# Shaping an antibody against an AraC-type domain

The target is an AraC-type arabinose-binding/dimerisation domain-containing protein from an Alphaproteobacteria bacterium: MERAAFEARVREQGFDEIVERAMPANEVNAMHAHDFDAQILIVAGQMTMRREFGEHVFHTGEICEITAGTLHEERAGPLGATYVAGRRRRIMAAQ

The starting binder is an antibody Fv: VH: EVKLLESGGGLVKPGGSLKLSCTASGISIDDSEMSWVRQIPEKRLEWVASIDDGGPTNYPDSVAGRFTISRDNVRNILYLQMSSLRSEDTALYYCARDIFLLYWGQGTLVTVSS VL: DIVMTQAAFSNPVTLGTSASISCRSTKSISDSNGKTFLYWYLQKPGQSPQLLIYQDDKLLSGVPNRFSSSGSGTDFTLRISRVEAEDVGVYYCAQSLDYNRTFGGGTKLEIK

A model of the two together, with the target as the first chain:
Amino acid sequence: MERAAFEARVREQGFDEIVERAMPANEVNAMHAHDFDAQILIVAGQMTMRREFGEHVFHTGEICEITAGTLHEERAGPLGATYVAGRRRRIMAAQ
Amino acid sequence: EVKLLESGGGLVKPGGSLKLSCTASGISIDDSEMSWVRQIPEKRLEWVASIDDGGPTNYPDSVAGRFTISRDNVRNILYLQMSSLRSEDTALYYCARDIFLLYWGQGTLVTVSS
Amino acid sequence: DIVMTQAAFSNPVTLGTSASISCRSTKSISDSNGKTFLYWYLQKPGQSPQLLIYQDDKLLSGVPNRFSSSGSGTDFTLRISRVEAEDVGVYYCAQSLDYNRTFGGGTKLEIK
């Protein structure tokens, strides 16, 4: 998917915070969770996403989805990884 | 391997100021919530600041207006600026990561005493 | 603020038997979707706290399955089956329903 189309799509879905990240070759962002949902487009290189049920490699042009509260680890490929993430904060529901 | 290393603690008089640092490796501080938690004599743990990856900050009433959390995403360093310090702020200060407080540093001791 | 309350000491236990640590909140720590924002941490002597259980009863990977958490509403229990010497330390419950995180006062596990 092209970056501009991805950004337009995720904004329409309520992912109104757009960030770009670059990870050096083989960098690991150790297991963690966020209080937001994310959709992540790989724009260069590749990234391995590891979750409870296993791992998946995402290549340039592919999209990864992570929900709020999901533990995950990211590992950049041998040429690094650059990605664009759309983020959507958890909406506090009235009780 | 994830490492969080706090520094900048020390002895300070009431009314004084101190800036704590937390150097992170093995994680990116700009991709998750970061927090400061203090341990007051013996066992009590108290959350004192958090900064979301989008920038919003939160504080309990006990420190609001006196403490400021911030970060340098390029250097991967989290800060806690403390001012108007009181004796009850004496504690071991930990930095911690993420919304679950999954990773903790070893802490840096702040002593507020005349 | 939501106050989390723990007794300062557990009932002493013999190695190899089970221990229970109680935690009570002053109001519900569940959101409207039924998710409970309860956490358990262990602080071993001379160490920083470490996460054992997150979001109610979810066991962190690498933590032995002899640890479990149960409870509802405002009353929660951490159970340790077959207590080992390495389990010695102070156990803290915590909540993060809103942004205002609070911790219990800690319960020291005593072994006979």

The site centers on the target's Asn29–Phe36 stretch, flanked by the Thr67–Leu71 loop, strands bearing Arg21, Arg87 and Arg89, and the tail from Arg90 onward. Antibody residues carry H: (heavy) or L: (light), numbered sequentially along each chain, and target residues have no prefix.

All structures and binding outcomes here are predictions from modeled interfaces, not measurements. Each design is built on and compared with the parent, the best design so far.

## Arg21 and the Leu71 loop

We begin with H:Asp30→Asn in CDR-H1, where the aspartate makes a salt bridge and a backbone hydrogen bond with Arg21. The replacement is predicted to be tolerated, and the parent stays. Asparagine keeps only the hydrogen bond, suggesting that this charge pair adds little.

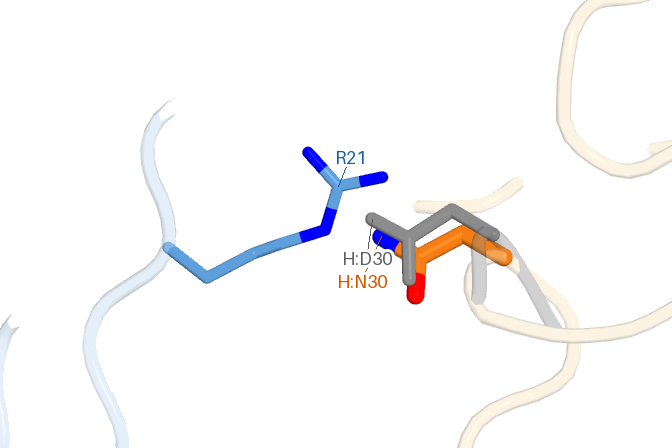
H:Asp30→Asn beside Arg21, with the old side chain gray, the new one orange and the target blue. Throughout, dashed lines are the polar contacts of just the one model drawn; a bond that most other predictions lack is treated as absent in the text.

L:Tyr54→Thr and L:Leu60→Asn alter a framework ring resting on Leu71 and a CDR-L2 residue that grazes it. Predicted affinity decreases, and no reliable binding geometry emerges. Both replacements remove nonpolar surface near Leu71, a plausible cause, though their effects cannot be separated.

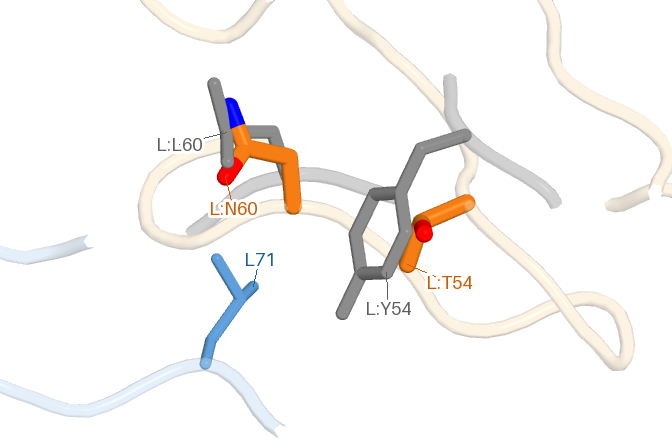
L:Tyr54→Thr and L:Leu60→Asn near Leu71.

## CDR-H3 and CDR-L3

The next design combines H:Arg97→Lys, H:Phe100→Leu and L:Asp98→Ser. The arginine hydrogen-bonds to Asn29 and leans on His32, the phenylalanine covers Ala33, Gly69 and Leu71, and the aspartate brushes Met92. This combination is predicted to bind more weakly. Its placement is uncertain, so no single replacement can be blamed.

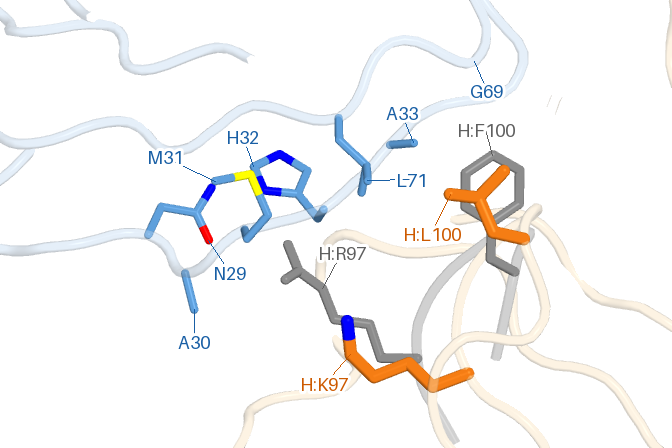
H:Arg97→Lys and H:Phe100→Leu with Asn29–Ala33, Gly69 and Leu71.

H:Phe100→His changes that same ring, together with L:Leu97→Phe, whose leucine only skims Arg90 and Met92. Predicted affinity increases, and this becomes the parent. Histidine keeps the ring's packing and adds a hydrogen bond to the Gly69 backbone, while L:Phe97 makes a backbone hydrogen bond with Arg90. Either or both may outweigh losing the H:Asp30–Arg21 salt bridge and H:Asp53's contact with Phe36.

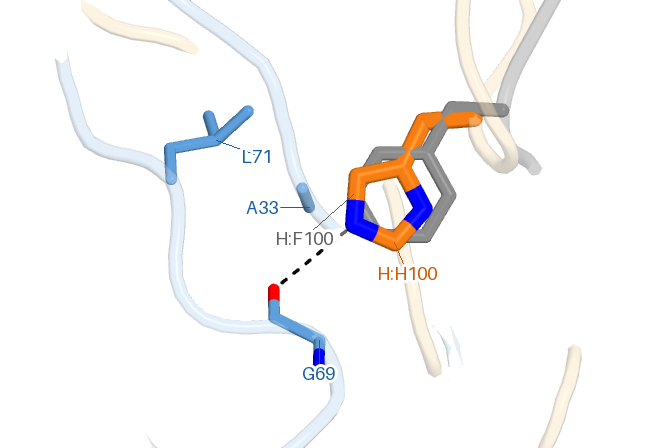
H:Phe100→His among Ala33, Gly69 and Leu71.

## The light chain at Arg90 and Leu71

In CDR-L1, L:Phe37→Val replaces a ring lying against Arg90. This is predicted to be damaging. Valine only grazes Met92, and L:Lys35 loses its hydrogen bond to the Ala68 backbone. The short side chain probably cannot span the gap.

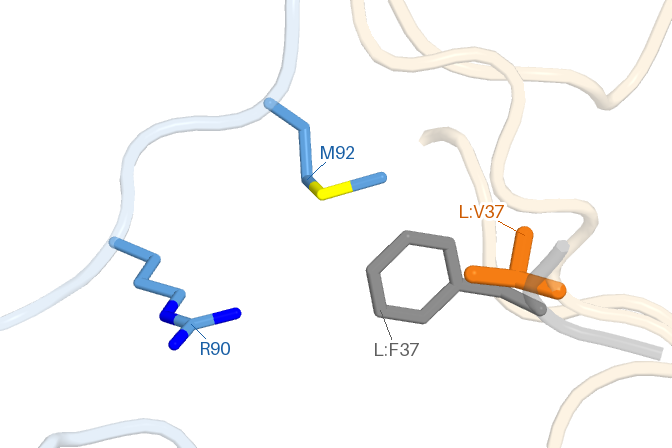
L:Phe37→Val with Arg90 and Met92.

Pairing L:Phe37→Val with L:Tyr54→Trp changes the rings on both Arg90 and Leu71. Predicted affinity decreases sharply, with no dependable model of the complex. The drop exceeds that of valine alone, hinting that tryptophan fits poorly in the tyrosine's place.

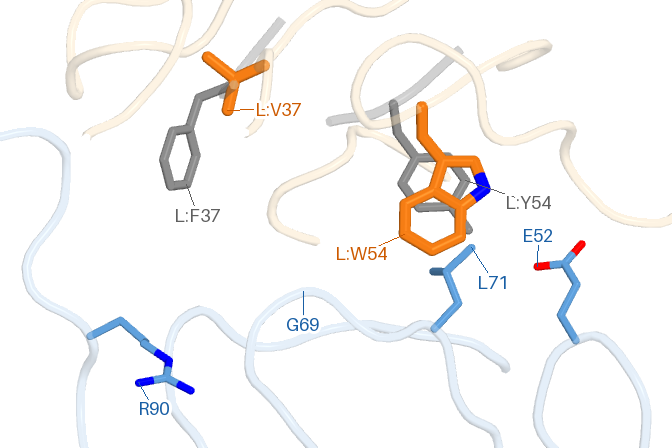
L:Tyr54→Trp and L:Phe37→Val with Glu52, Gly69, Leu71 and Arg90.

## Around Asn29 and Met31

H:Arg97→Asn, H:Leu102→Ile and L:Asp31→Glu come together. In this parent, the arginine hydrogen-bonds to Asn29 and the backbone of Ala30 and Met31, and contacts His32. The leucine sits on Met31, and the aspartate lightly meets Arg90. The design is predicted to bind more weakly and has no settled orientation. Asparagine may be too short for the arginine's bonds, but the other replacements could contribute.

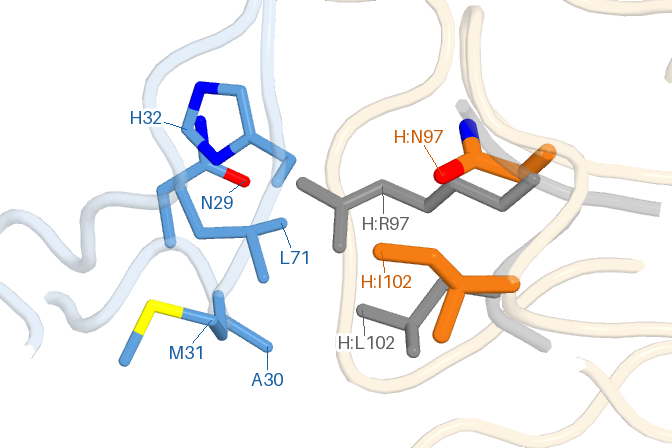
H:Arg97→Asn and H:Leu102→Ile with Asn29–His32 and Leu71.

H:Asp31→Asn neutralizes a CDR-H1 residue that pairs with Arg21 and rests on Asn29. Predicted affinity is essentially unchanged, so the parent stays. Contact with Asn29 survives without the salt bridge, again suggesting that charge pairing with Arg21 is dispensable.

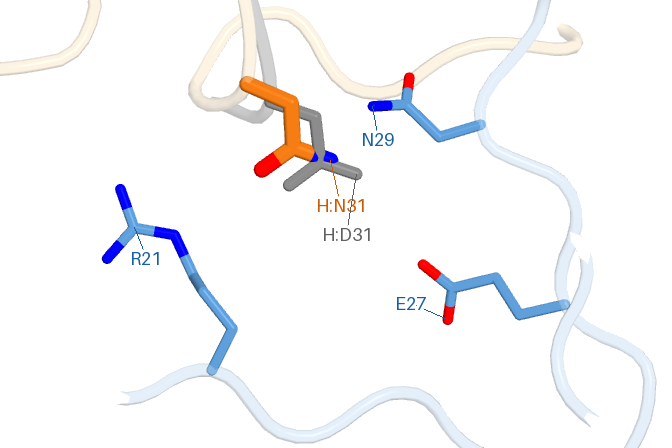
H:Asp31→Asn near Arg21, Glu27 and Asn29.

## The Val19 strand

H:Gly54→Leu adds a side chain at a CDR-H2 position with no consistent target contact. It is predicted to be strongly advantageous and is carried forward. Leucine lies across Glu17, Val19 and Arg87, although H:Asp31 loses its salt bridge to Arg21. Valine and the carbon stems of the charged residues likely offer a nonpolar patch that glycine leaves uncovered.

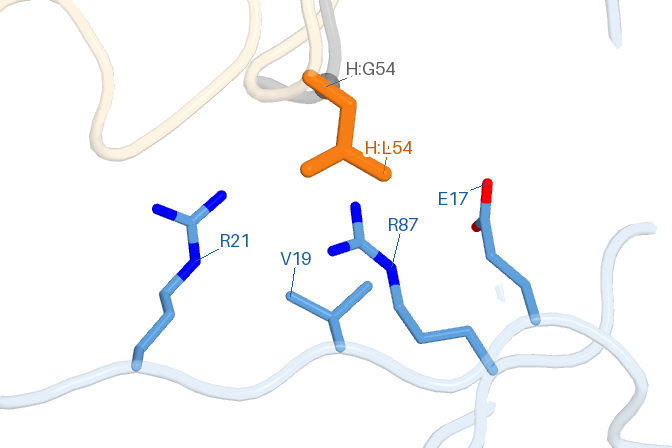
H:Gly54→Leu with Glu17, Val19, Arg21 and Arg87.

## Leu71 and the central loop

L:Tyr54→Thr now appears alone, replacing a tyrosine that covers Leu71 and, in this parent, hydrogen-bonds to Glu52. Predicted affinity decreases. Threonine makes no lasting target contact, and H:Glu33 ends up near the like-charged Asp35. A new L:Lys58–Glu52 salt bridge apparently cannot make up for the missing ring.

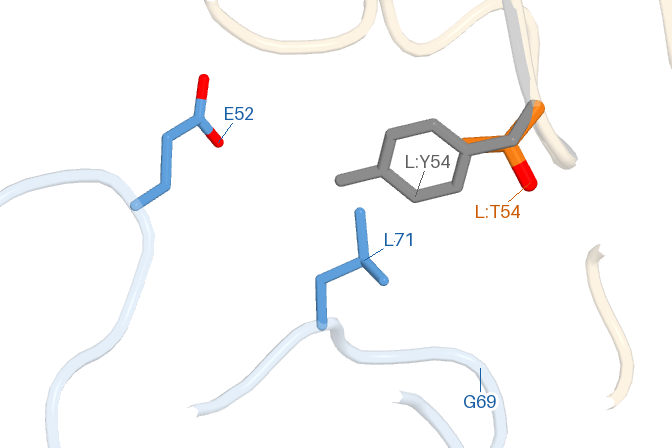
L:Tyr54→Thr with Glu52, Gly69 and Leu71.

In CDR-H3, H:Ile99→His replaces a side chain lying along Ala33, His34 and Asp35. The design is predicted to bind more tightly and becomes the parent. Histidine still contacts His34 and Asp35, its backbone hydrogen-bonds to that of Ala33, and H:Asp31 gains a backbone hydrogen bond with Asn29. A polar ring may suit this polar stretch better and let the backbones align.

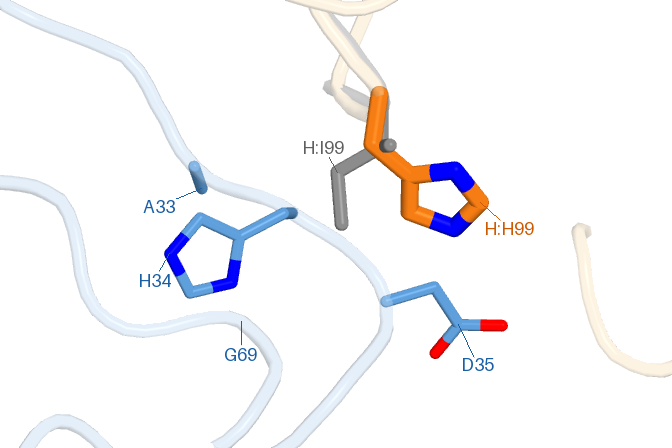
H:Ile99→His with Ala33, His34, Asp35 and Gly69.

H:Ser32→Gln lengthens a CDR-H1 residue that touches His32. The replacement is predicted to be damaging. Glutamine still meets His32, but H:Asp31 loses hold of Asn29, and H:Asp53 trades its Arg21 salt bridge for one with Arg89. The longer side chain may push its neighbors out of position.

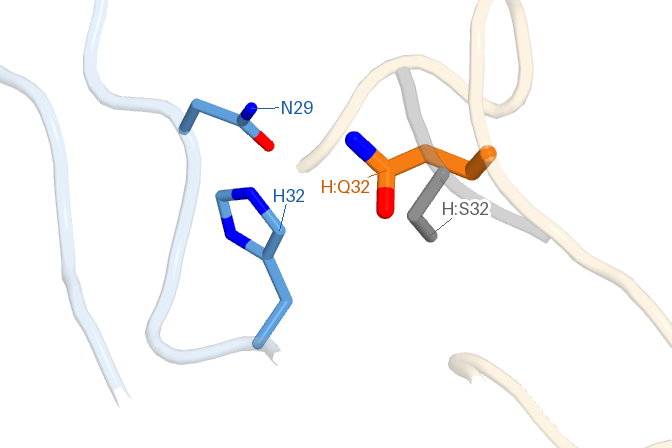
H:Ser32→Gln beside Asn29 and His32.

L:Tyr54→Arg puts a positive charge in place of the ring on Leu71. Predicted affinity decreases steeply, and the antibody finds no convincing position. Although Glu52 is nearby, a flexible, charged side chain is probably a poor cover for leucine.

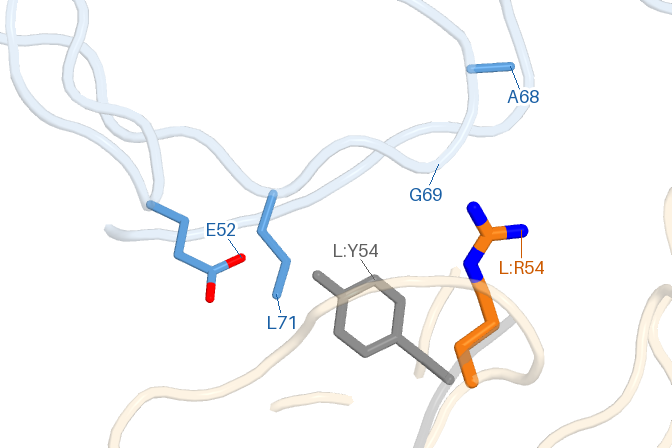
L:Tyr54→Arg with Glu52, Ala68, Gly69 and Leu71.

H:Leu102→Ile and L:Tyr54→Lys alter the contacts with Met31 and Leu71, respectively. The pair is predicted to bind far more weakly, again without a trustworthy complex. Lysine may share arginine's problem, while isoleucine's own effect is unknown.

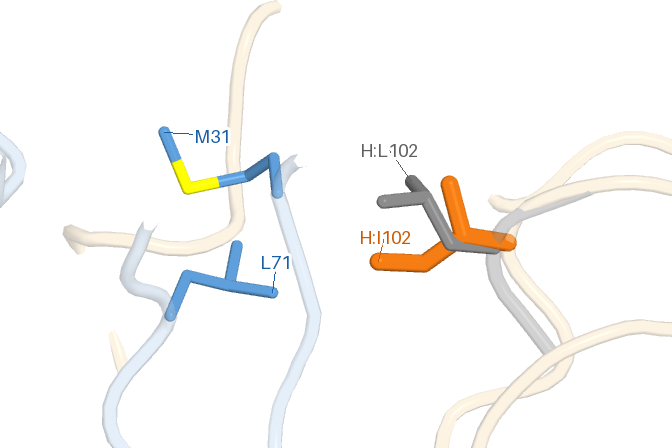
H:Leu102→Ile with Met31 and Leu71, the variant laid onto the parent's pose.

## Arg87, Gly69 and their neighbors

H:Asp53→Pro replaces a CDR-H2 residue that forms salt bridges with Arg21 and Arg87. This is predicted to be severely damaging. Proline only brushes His34 and Arg87, and H:Leu54 loses its Arg87 contact. H:Asp31 also nears the like-charged Glu27, though it keeps a hydrogen bond to Asn29. Both the lost charge and proline's rigid backbone may be responsible.

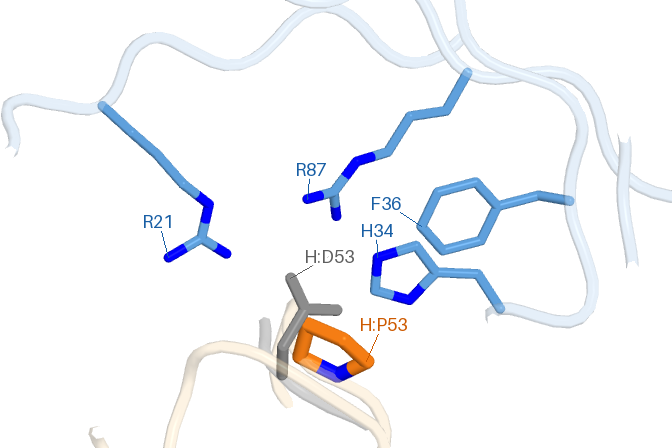
H:Asp53→Pro with Arg21, His34, Phe36 and Arg87.

H:His100→Asp changes the ring that covers Ala33, Gly69 and Leu71 and hydrogen-bonds to the Gly69 backbone. Predicted affinity decreases greatly. Aspartate reaches only Ala33, and L:Tyr99 loses contact with Gln95. A short, charged group likely cannot fill this largely nonpolar spot as histidine or phenylalanine does.

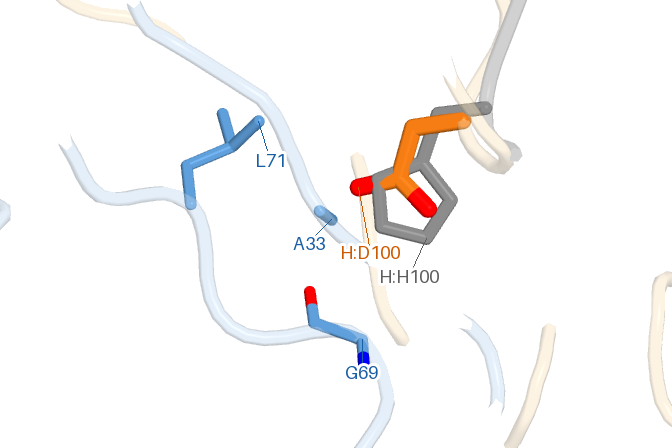
H:His100→Asp among Ala33, Gly69 and Leu71.

H:Asp31→Gly, H:Ser32→Val and L:Phe37→Trp change the residues meeting Asn29, His32 and Arg90, respectively. The combination is predicted to be advantageous and is kept. Glycine only skims the target, valine stays on His32, and tryptophan spreads over Asp35, Ala68, Gly69 and Arg90. L:Gln55 gains a hydrogen bond to the Ala68 backbone, Arg21 switches from H:Asp53 to H:Asp30, and H:Glu33 approaches Asp35. The broader ring is a plausible contributor, but none of these replacements is tested alone.

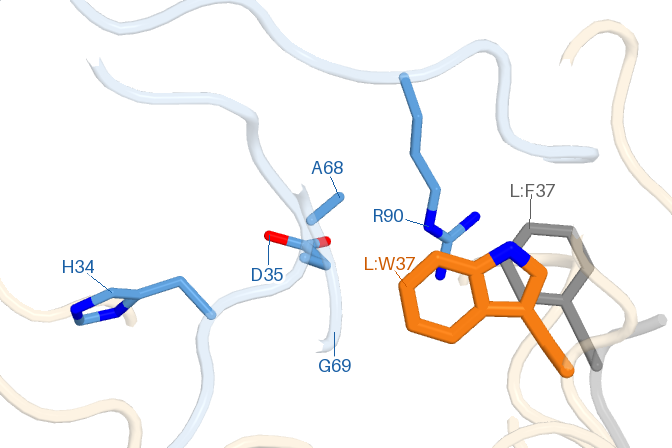
L:Phe37→Trp with His34, Asp35, Ala68, Gly69 and Arg90.

## What the target wants

That last design is the best overall, predicted to bind far more tightly than the start, with a confidently modeled interface: VH: EVKLLESGGGLVKPGGSLKLSCTASGISIDGVEMSWVRQIPEKRLEWVASIDDLGPTNYPDSVAGRFTISRDNVRNILYLQMSSLRSEDTALYYCARDHHLLYWGQGTLVTVSS VL: DIVMTQAAFSNPVTLGTSASISCRSTKSISDSNGKTWLYWYLQKPGQSPQLLIYQDDKLLSGVPNRFSSSGSGTDFTLRISRVEAEDVGVYYCAQSFDYNRTFGGGTKLEIK

It carries H:Gly31, H:Val32, H:Leu54, H:His99, H:His100, L:Trp37 and L:Phe97.

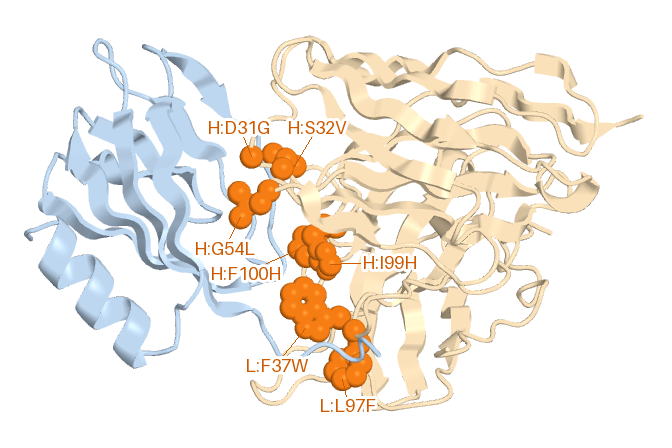
The final complex, with the target pale blue, the binder pale orange and side chains that differ from the start as orange spheres.

The predictions favor covering nonpolar patches while hydrogen-bonding to the target's exposed backbone. The clearest gain comes from leucine at H:54, over Val19 and its neighbors. Around Leu71, they favor tyrosine at L:54 and a ring at H:100, where histidine also bonds to Gly69. Histidine suits H:99 beside His34 and Asp35, and a large aromatic suits L:37 against Arg90.

Aspartates at H:52 and H:53 meet Arg87, with H:Asp52 also reaching Arg89, whereas individual CDR-H1 salt bridges to Arg21 appear optional. H:Arg97 and H:Leu102 hold the Asn29–Met31 stretch and seem worth keeping, though they are only ever replaced in combinations. A compact side chain appears to suit H:32.

The predictions argue against shrinking L:37, giving up the tyrosine at L:54, and placing aspartate at H:100, proline at H:53 or glutamine at H:32.